Designing a minibinder against a Pseudomonas transcriptional antiterminator

The target is a transcriptional antiterminator from the Pseudomonas aeruginosa group, or possibly one domain of it. The site spans a helical stretch, with acidic and hydrophobic side chains, and the strands beside it. The binder is an 89-residue helical protein. All structures here are computed, and every change in binding is a prediction rather than a measurement.

Target sequence: MDGYRPIACDLHDYLEIACLYRYRLRLELDGDLCFEAEARTTLIQADQPGGDKAEYLEVEVDGATRLLRLDRLQSITALTEGALFRHVRLR

Starting binder: SLEEEIEALYEAQGKRVEEIAEREGDSLEARRLKPSKRRLGYALEALREGGDPELALRALEMLAKLGDPDISEKLREIIKALEEEIESQ

Backbone model:
């Protein structure tokens, strides 16, 4: 068993819940980048035409859609009242 | 019924997940199929437990964005039927 895959599968469940209920998340990414966004879905697509596919979290920030690489997320924190989780480290 | 159609897709996708996991492990197809089954399960539970067709629609719309060509036509039919049910009252 790859040491990363069981953790990644569990972490996908948190992201799926966040998207289904459209939680507002505080997101921490690589490079000390941190902001709040509304979770929308996860996607698999190529980073460029003909490139390898990667997994993304689609979020909404100030009415605009953004795609965030899942492997660049450090943590998520659910800010929505009554959320099923609070703080989850992804890496 | 709409529930029955979603459940049939759920069962079919579950079998695909099992088959691909045995053959390929953590492949691109496996990563696409696991969320596919999961989102169908969310839609079923939304319709059964809470009678929440809007939540079910959201789960199915998330599934549609995965772009699985094997189920896309059937999924679009289900989404359209669910949208009409929601709009009717």

The binder meets the site with its second and third helices. On helix 2, Arg31, Arg38 and Arg39 form salt bridges with target Glu55, Asp13 and Glu16 respectively, flanked by packing from Leu28 and Tyr42. On helix 3, Leu55, Arg58 and Met62 lie against the target's Cys19 to Arg22 stretch, and Lys65 pairs with target Glu58. Every mutation is in the binder, and each mutant is built on and compared with the baseline, the best design so far.

The first mutant combines p.Arg39Leu, p.Arg58Met and p.Met62Gln, and the predicted consequence is a large loss of binding. In the baseline, binder Arg39 pairs with target Glu16 and hydrogen-bonds to target Thr41 and Thr42. Binder Arg58 bonds to the backbone of target Leu20, and Met62 rests on target Cys19 and Thr41. The mutant cannot be placed reliably. Removing the arginines' polar groups is a plausible cause, but no single mutation can be blamed.

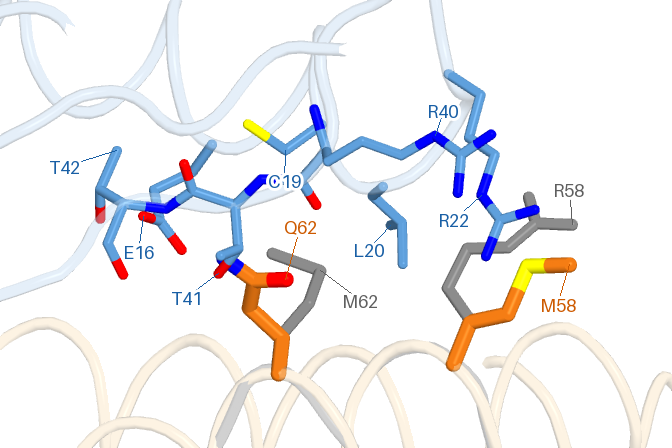
The p.Arg58Met and p.Met62Gln side chains are overlaid on the baseline pose near target Cys19, Leu20, Arg22 and Thr41, with old side chains gray, new ones orange and target residues blue. These views use one predicted model apiece and draw its polar contacts as dashes; the description keeps to bonds found in a majority of the models.

When it comes to p.Leu28Phe, p.Tyr42Phe and p.Pro53Tyr, predicted binding gets better. Binder Phe42 keeps the tyrosine's packing against target Glu16 and Leu20 and adds target Ile17, so shedding the hydroxyl may suit this largely hydrophobic patch. Binder Phe28 stays on target Lys53 but leaves Ile44, while binder Arg31 stops packing against target Glu55 but keeps their salt bridge. Position 53, on helix 3, has no lasting contact before or after. Credit cannot be divided, and all three mutations enter the baseline.

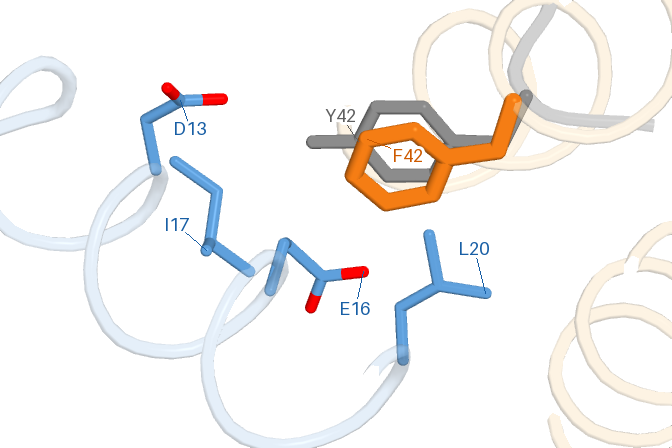
The p.Tyr42Phe mutation is shown with target Asp13, Glu16, Ile17 and Leu20.

Under p.Phe28Tyr, p.Arg31Phe and p.Phe42Tyr, modelled binding is worse. Binder Tyr28 reaches target Ile44 and hydrogen-bonds to the backbone of target Lys53, while Tyr42 gives up target Ile17. Binder Phe31 lies against target Pro6 and Glu55 but cannot replace the arginine's salt bridge to that glutamate. The losses may outweigh the new contacts, and the baseline stays.

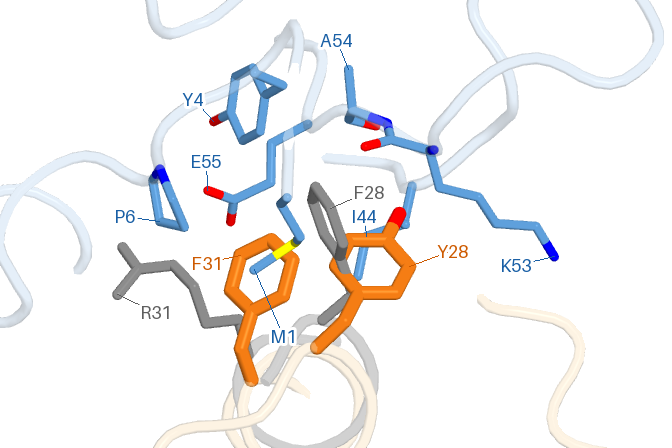
The p.Phe28Tyr and p.Arg31Phe mutations appear beside target Pro6, Ile44, Lys53 and Glu55.

Grafting p.Arg39Asn and p.Phe42Leu onto the baseline is predicted to loosen its grip greatly. No dependable model of the complex emerges. Asparagine is uncharged and probably too short to link target Glu16 with Thr41 and Thr42 as arginine does, and leucine offers less surface than phenylalanine to target Ile17 and Leu20. Either or both could be responsible, and neither is kept.

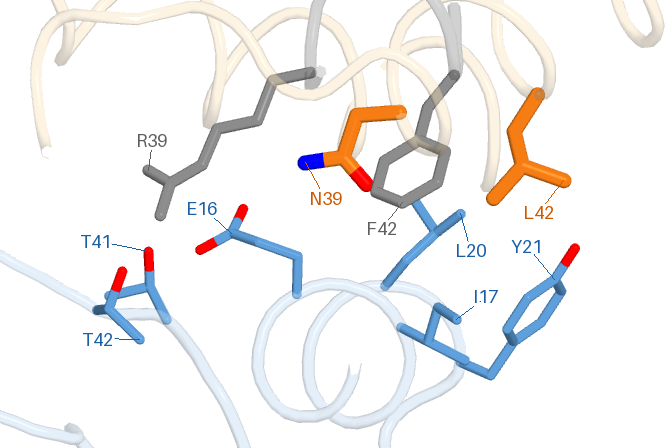
The p.Arg39Asn and p.Phe42Leu side chains are overlaid on the baseline pose near target Glu16, Ile17, Leu20, Thr41 and Thr42.

Benchmarked against the baseline, p.Ile86Val ranks about equally for predicted binding and is not carried forward. This helix 4 position makes no sustained contact with either side chain. Binder Phe42 loses its contact with target Ile17 in this model, which suggests that this contact alone counts for little.

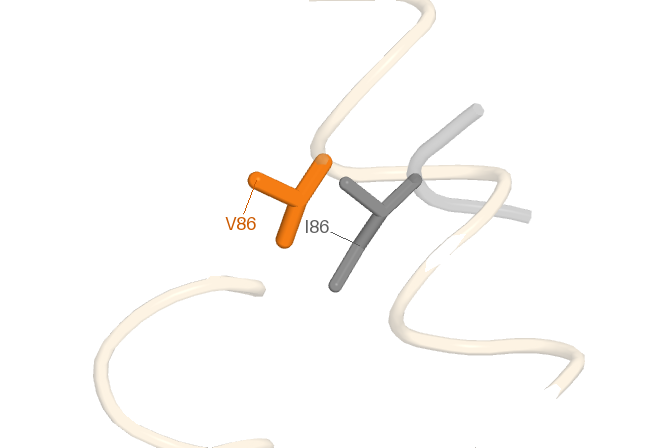
The p.Ile86Val mutation is shown with no target residue close enough to draw.

Computed binding by the p.Lys65Arg mutant surpasses that of the baseline. Both side chains reach from helix 3 to form a salt bridge with target Glu58, so the contacts alone do not explain the gain. Arginine's broad, flat guanidinium group may meet the carboxylate with better geometry than lysine's amine. Arg65 joins the baseline.

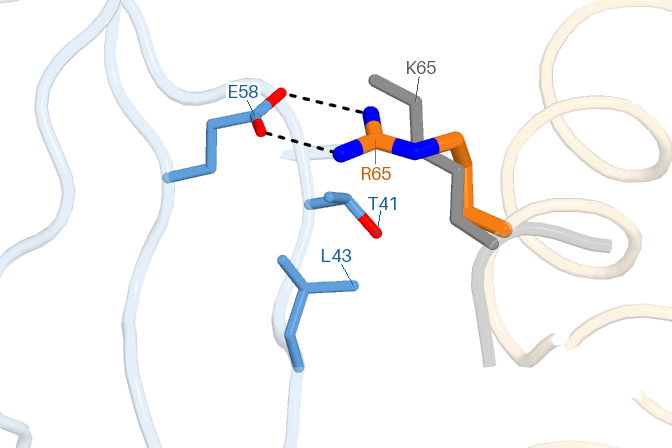
The p.Lys65Arg mutation is shown with target Thr41, Leu43 and Glu58.

For p.Arg65Glu, the expected consequence is a loss of binding. The salt bridge to target Glu58 disappears, and the new glutamate only grazes target Thr41. An acid now sits near an acid, which probably explains why both lysine and arginine do better here. Arg65 stays.

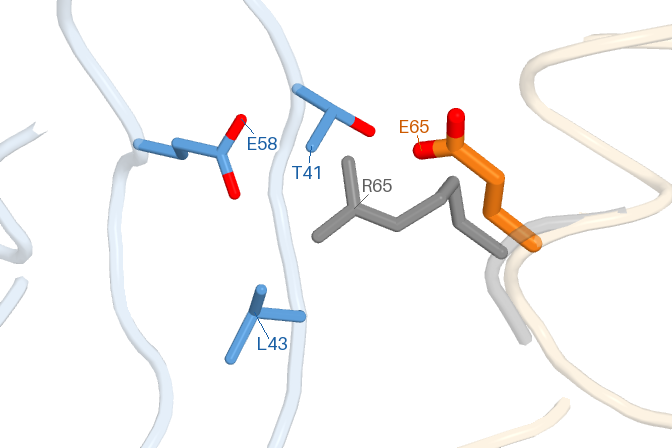
The p.Arg65Glu mutation is shown with target Thr41, Leu43 and Glu58.

With p.Arg58Trp and p.Met62Trp, predicted binding gets much worse. Binder Arg58 in the baseline lies along target Leu20 and Arg22 and bonds to the Leu20 backbone, while Met62 touches target Cys19. The mutant has no trustworthy placement and is dropped. Rigid indole rings may simply not fit where these flexible chains lie.

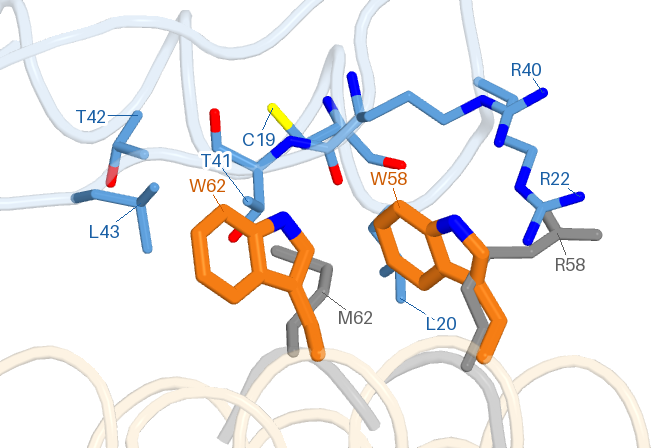
The p.Arg58Trp and p.Met62Trp side chains are overlaid on the baseline pose near target Cys19, Leu20, Arg22 and Thr41.

Under p.Lys34Arg, modelled binding is essentially unaffected. The lysine on helix 2 has no steady partner, whereas the arginine reaches target Cys9. That touch brings no salt bridge or hydrogen bond and seems to add little, so Lys34 remains.

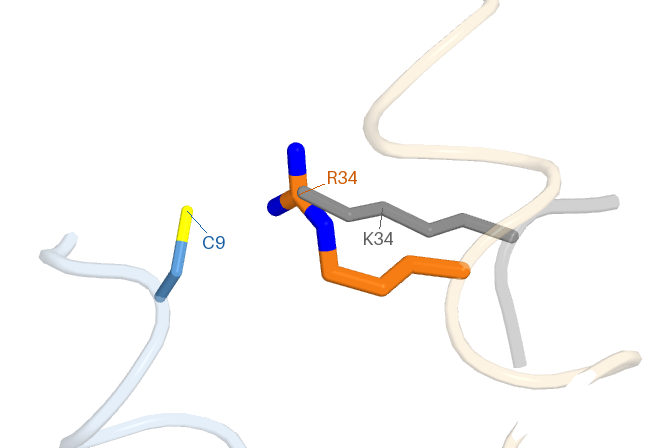
The p.Lys34Arg mutation appears beside target Cys9.

Adding p.Pro35Arg and p.Lys74Glu to the baseline greatly improves its predicted grip. Binder Pro35 only brushes target Glu16, but Arg35 packs against target His12, hydrogen-bonds to it and forms a salt bridge with target Glu55. Replacing a proline may also steady helix 2. Elsewhere, binder Arg31 picks up target Pro6, and Met62 regains target Thr41. Position 74, on helix 4, makes no lasting contact either way, so Arg35 is the likelier cause, though it is not tested alone. Both mutations are carried forward.

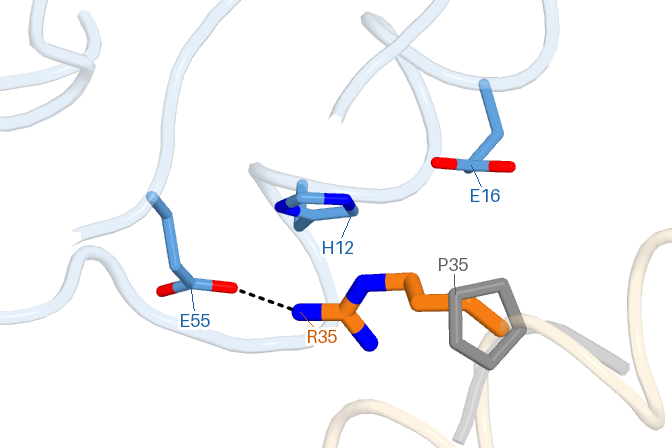
The p.Pro35Arg mutation is shown with target His12, Glu16 and Glu55.

Set against this baseline, the mutant with p.Phe28Tyr, p.Arg35Ser and p.Leu55Gln ranks far lower for predicted binding. Binder Ser35 hydrogen-bonds to target Glu16 but gives up target His12 and Glu55. Binder Phe28 by now touches target Tyr4, Ile44, Lys53, Ala54 and Glu55; tyrosine loses Tyr4 and adds a bond to the Lys53 backbone. Binder Gln55 still lies on target Leu20 and Tyr21, but brings a polar amide to a greasy surface. Binder Met62 also leaves target Thr41, and new contacts from Arg38 to target Asp13 and Glu16 evidently do not compensate. Any of the mutations may contribute, and none is kept.

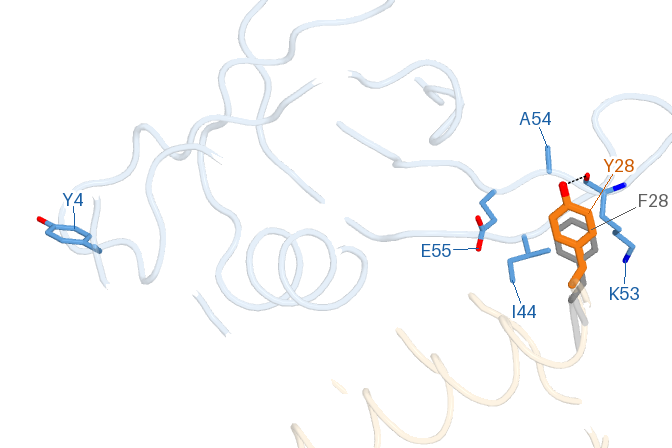
The p.Phe28Tyr mutation is shown with target Tyr4, Ile44, Lys53, Ala54 and Glu55.

Computed binding by the p.Arg35Asp mutant trails far behind the baseline, and the complex cannot be modelled with confidence. Aspartate is probably too short to engage target His12 as arginine does, and it brings negative charge near target Glu16 and Glu55, likely turning attraction into repulsion. Arg35 stays.

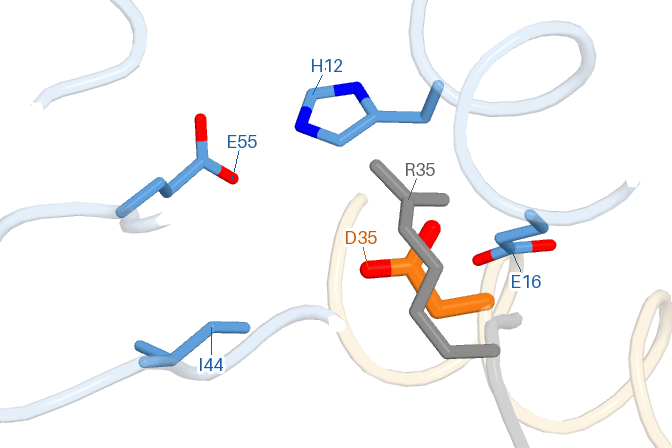
The p.Arg35Asp mutation appears among target His12, Glu16, Ile44 and Glu55.

Next is p.Leu66Phe, which makes no real difference to predicted binding. On helix 3, the leucine only skims target Thr42, Leu43 and Ile44, and the larger ring merely skims the first two. Binder Arg32 loses its packing against target Ile44 but also escapes the like charge of target Lys53, changes that may offset each other. Leu66 is retained.

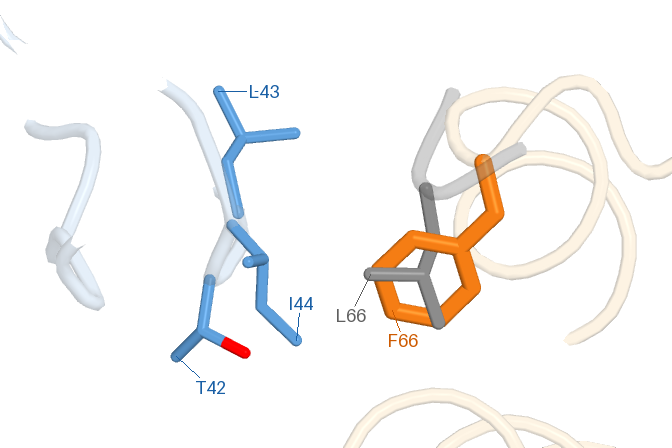
The p.Leu66Phe mutation is shown with target Thr42, Leu43 and Ile44.

As for p.Arg39Met, modelled binding gets worse. Methionine rests against target Glu16 but cannot form the salt bridge, or the hydrogen bonds to target Thr41 and Thr42. Other contacts shift, and binder Arg38 takes up a salt bridge with Glu16, yet the deficit remains. This single mutation supports the idea that position 39 needs arginine's polar tip as well as a long chain, and Arg39 stays.

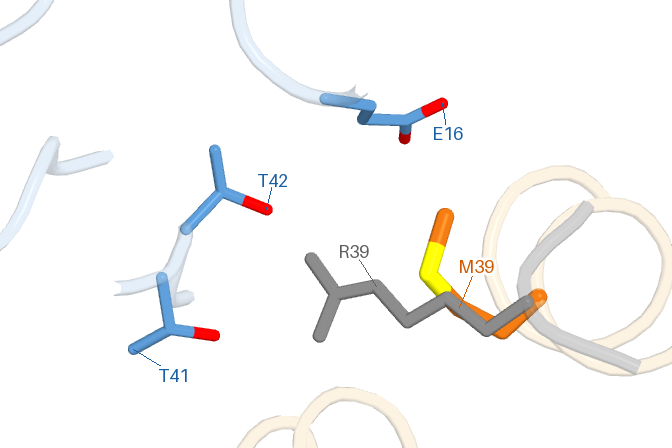
The p.Arg39Met mutation appears beside target Glu16, Thr41 and Thr42.

Grafting p.Arg58Ile, p.Met62Phe and p.Arg65Tyr onto the baseline sharply loosens its predicted grip, leaving no reliable picture of the complex. Helix 3 loses the side chains that bond to the target's Leu20 backbone and pair with its Glu58, and a stiff ring replaces the methionine beside target Cys19 and Thr41. Lost polar contacts and poor fit could both matter. The baseline is unchanged.

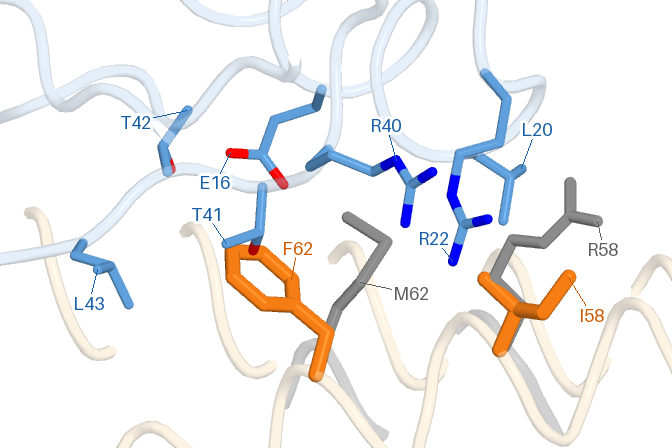
The p.Met62Phe and p.Arg58Ile side chains are overlaid on the baseline pose near target Leu20, Arg22 and Thr41.

Compared with the baseline, the mutant with p.Arg31Asn and p.Arg35Tyr ranks about equally for predicted binding. Both positions exchange salt bridges with target Glu55 for hydrogen bonds, and Tyr35 lies against target His12, Ile44 and Glu55. Binder Arg39 loses its bond to the target's Thr42 backbone but gains packing on target Glu16, as Arg65 does on target Leu43. Hydrogen bonding plus packing can apparently stand in for charge around Glu55. The pair is not adopted.

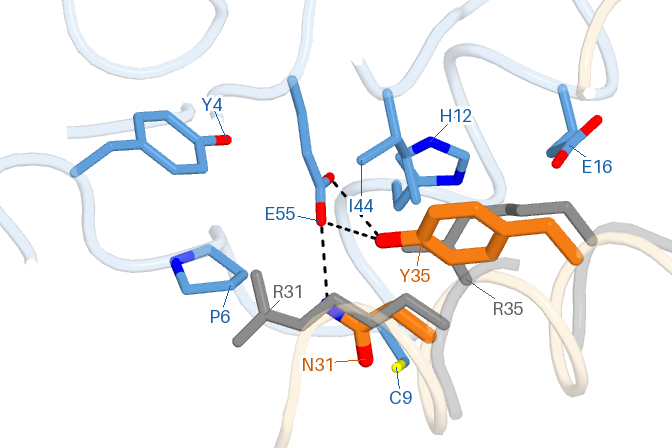
The p.Arg35Tyr and p.Arg31Asn mutations are shown with target Pro6, His12, Ile44 and Glu55.

Expected binding by the p.Arg38Lys mutant resembles that of the baseline. Lysine preserves the salt bridge from helix 2 to target Asp13, suggesting that either positive side chain serves here. Arg38 remains.

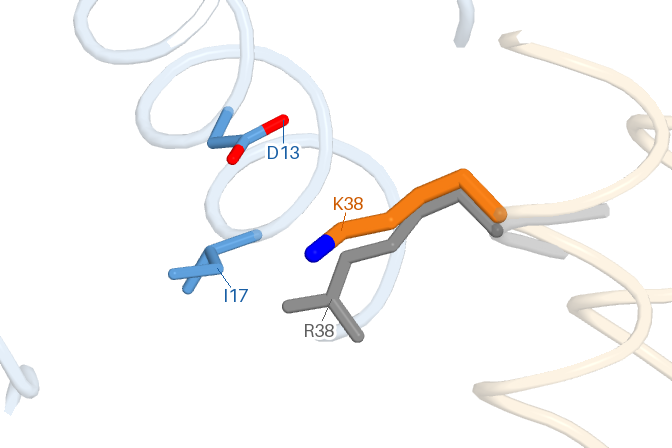
The p.Arg38Lys mutation appears beside target Asp13 and Ile17.

The best design overall carries p.Leu28Phe, p.Pro35Arg, p.Tyr42Phe, p.Pro53Tyr, p.Lys65Arg and p.Lys74Glu. Its interface is modelled with confidence, and it is predicted to bind far better than the starting design.

Final binder: SLEEEIEALYEAQGKRVEEIAEREGDSFEARRLKRSKRRLGFALEALREGGDYELALRALEMLARLGDPDISEELREIIKALEEEIESQ

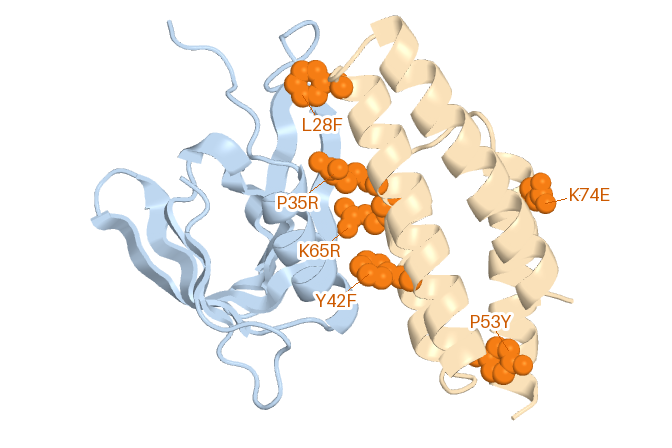
The whole final complex is shown with the target pale blue, the binder pale orange and the side chains that differ from the start as orange spheres.

For this target, the predictions favor long, positively charged side chains facing its acids. They favor arginine at binder position 39, linking target Glu16 with Thr41 and Thr42, and arginine over lysine at 65, opposite target Glu58. Either serves at 38, opposite target Asp13. Position 35 does best with a large hydrogen-bonding side chain that reaches target His12 and Glu55: arginine, or tyrosine when paired with binder Asn31.

Around that polar center, the favored design sets Phe28 against the target's strands, Phe42 and Leu55 around target Leu20, and flexible Arg58 and Met62 beside target Leu20 and Cys19, although these positions are only tested in combinations. The predictions argue against acids at 35 or 65, against removing the polar tip at 39, and against bulky rings at 58 and 62 together. They show no reward for enlarging side chains at the rim, at 34 or 66.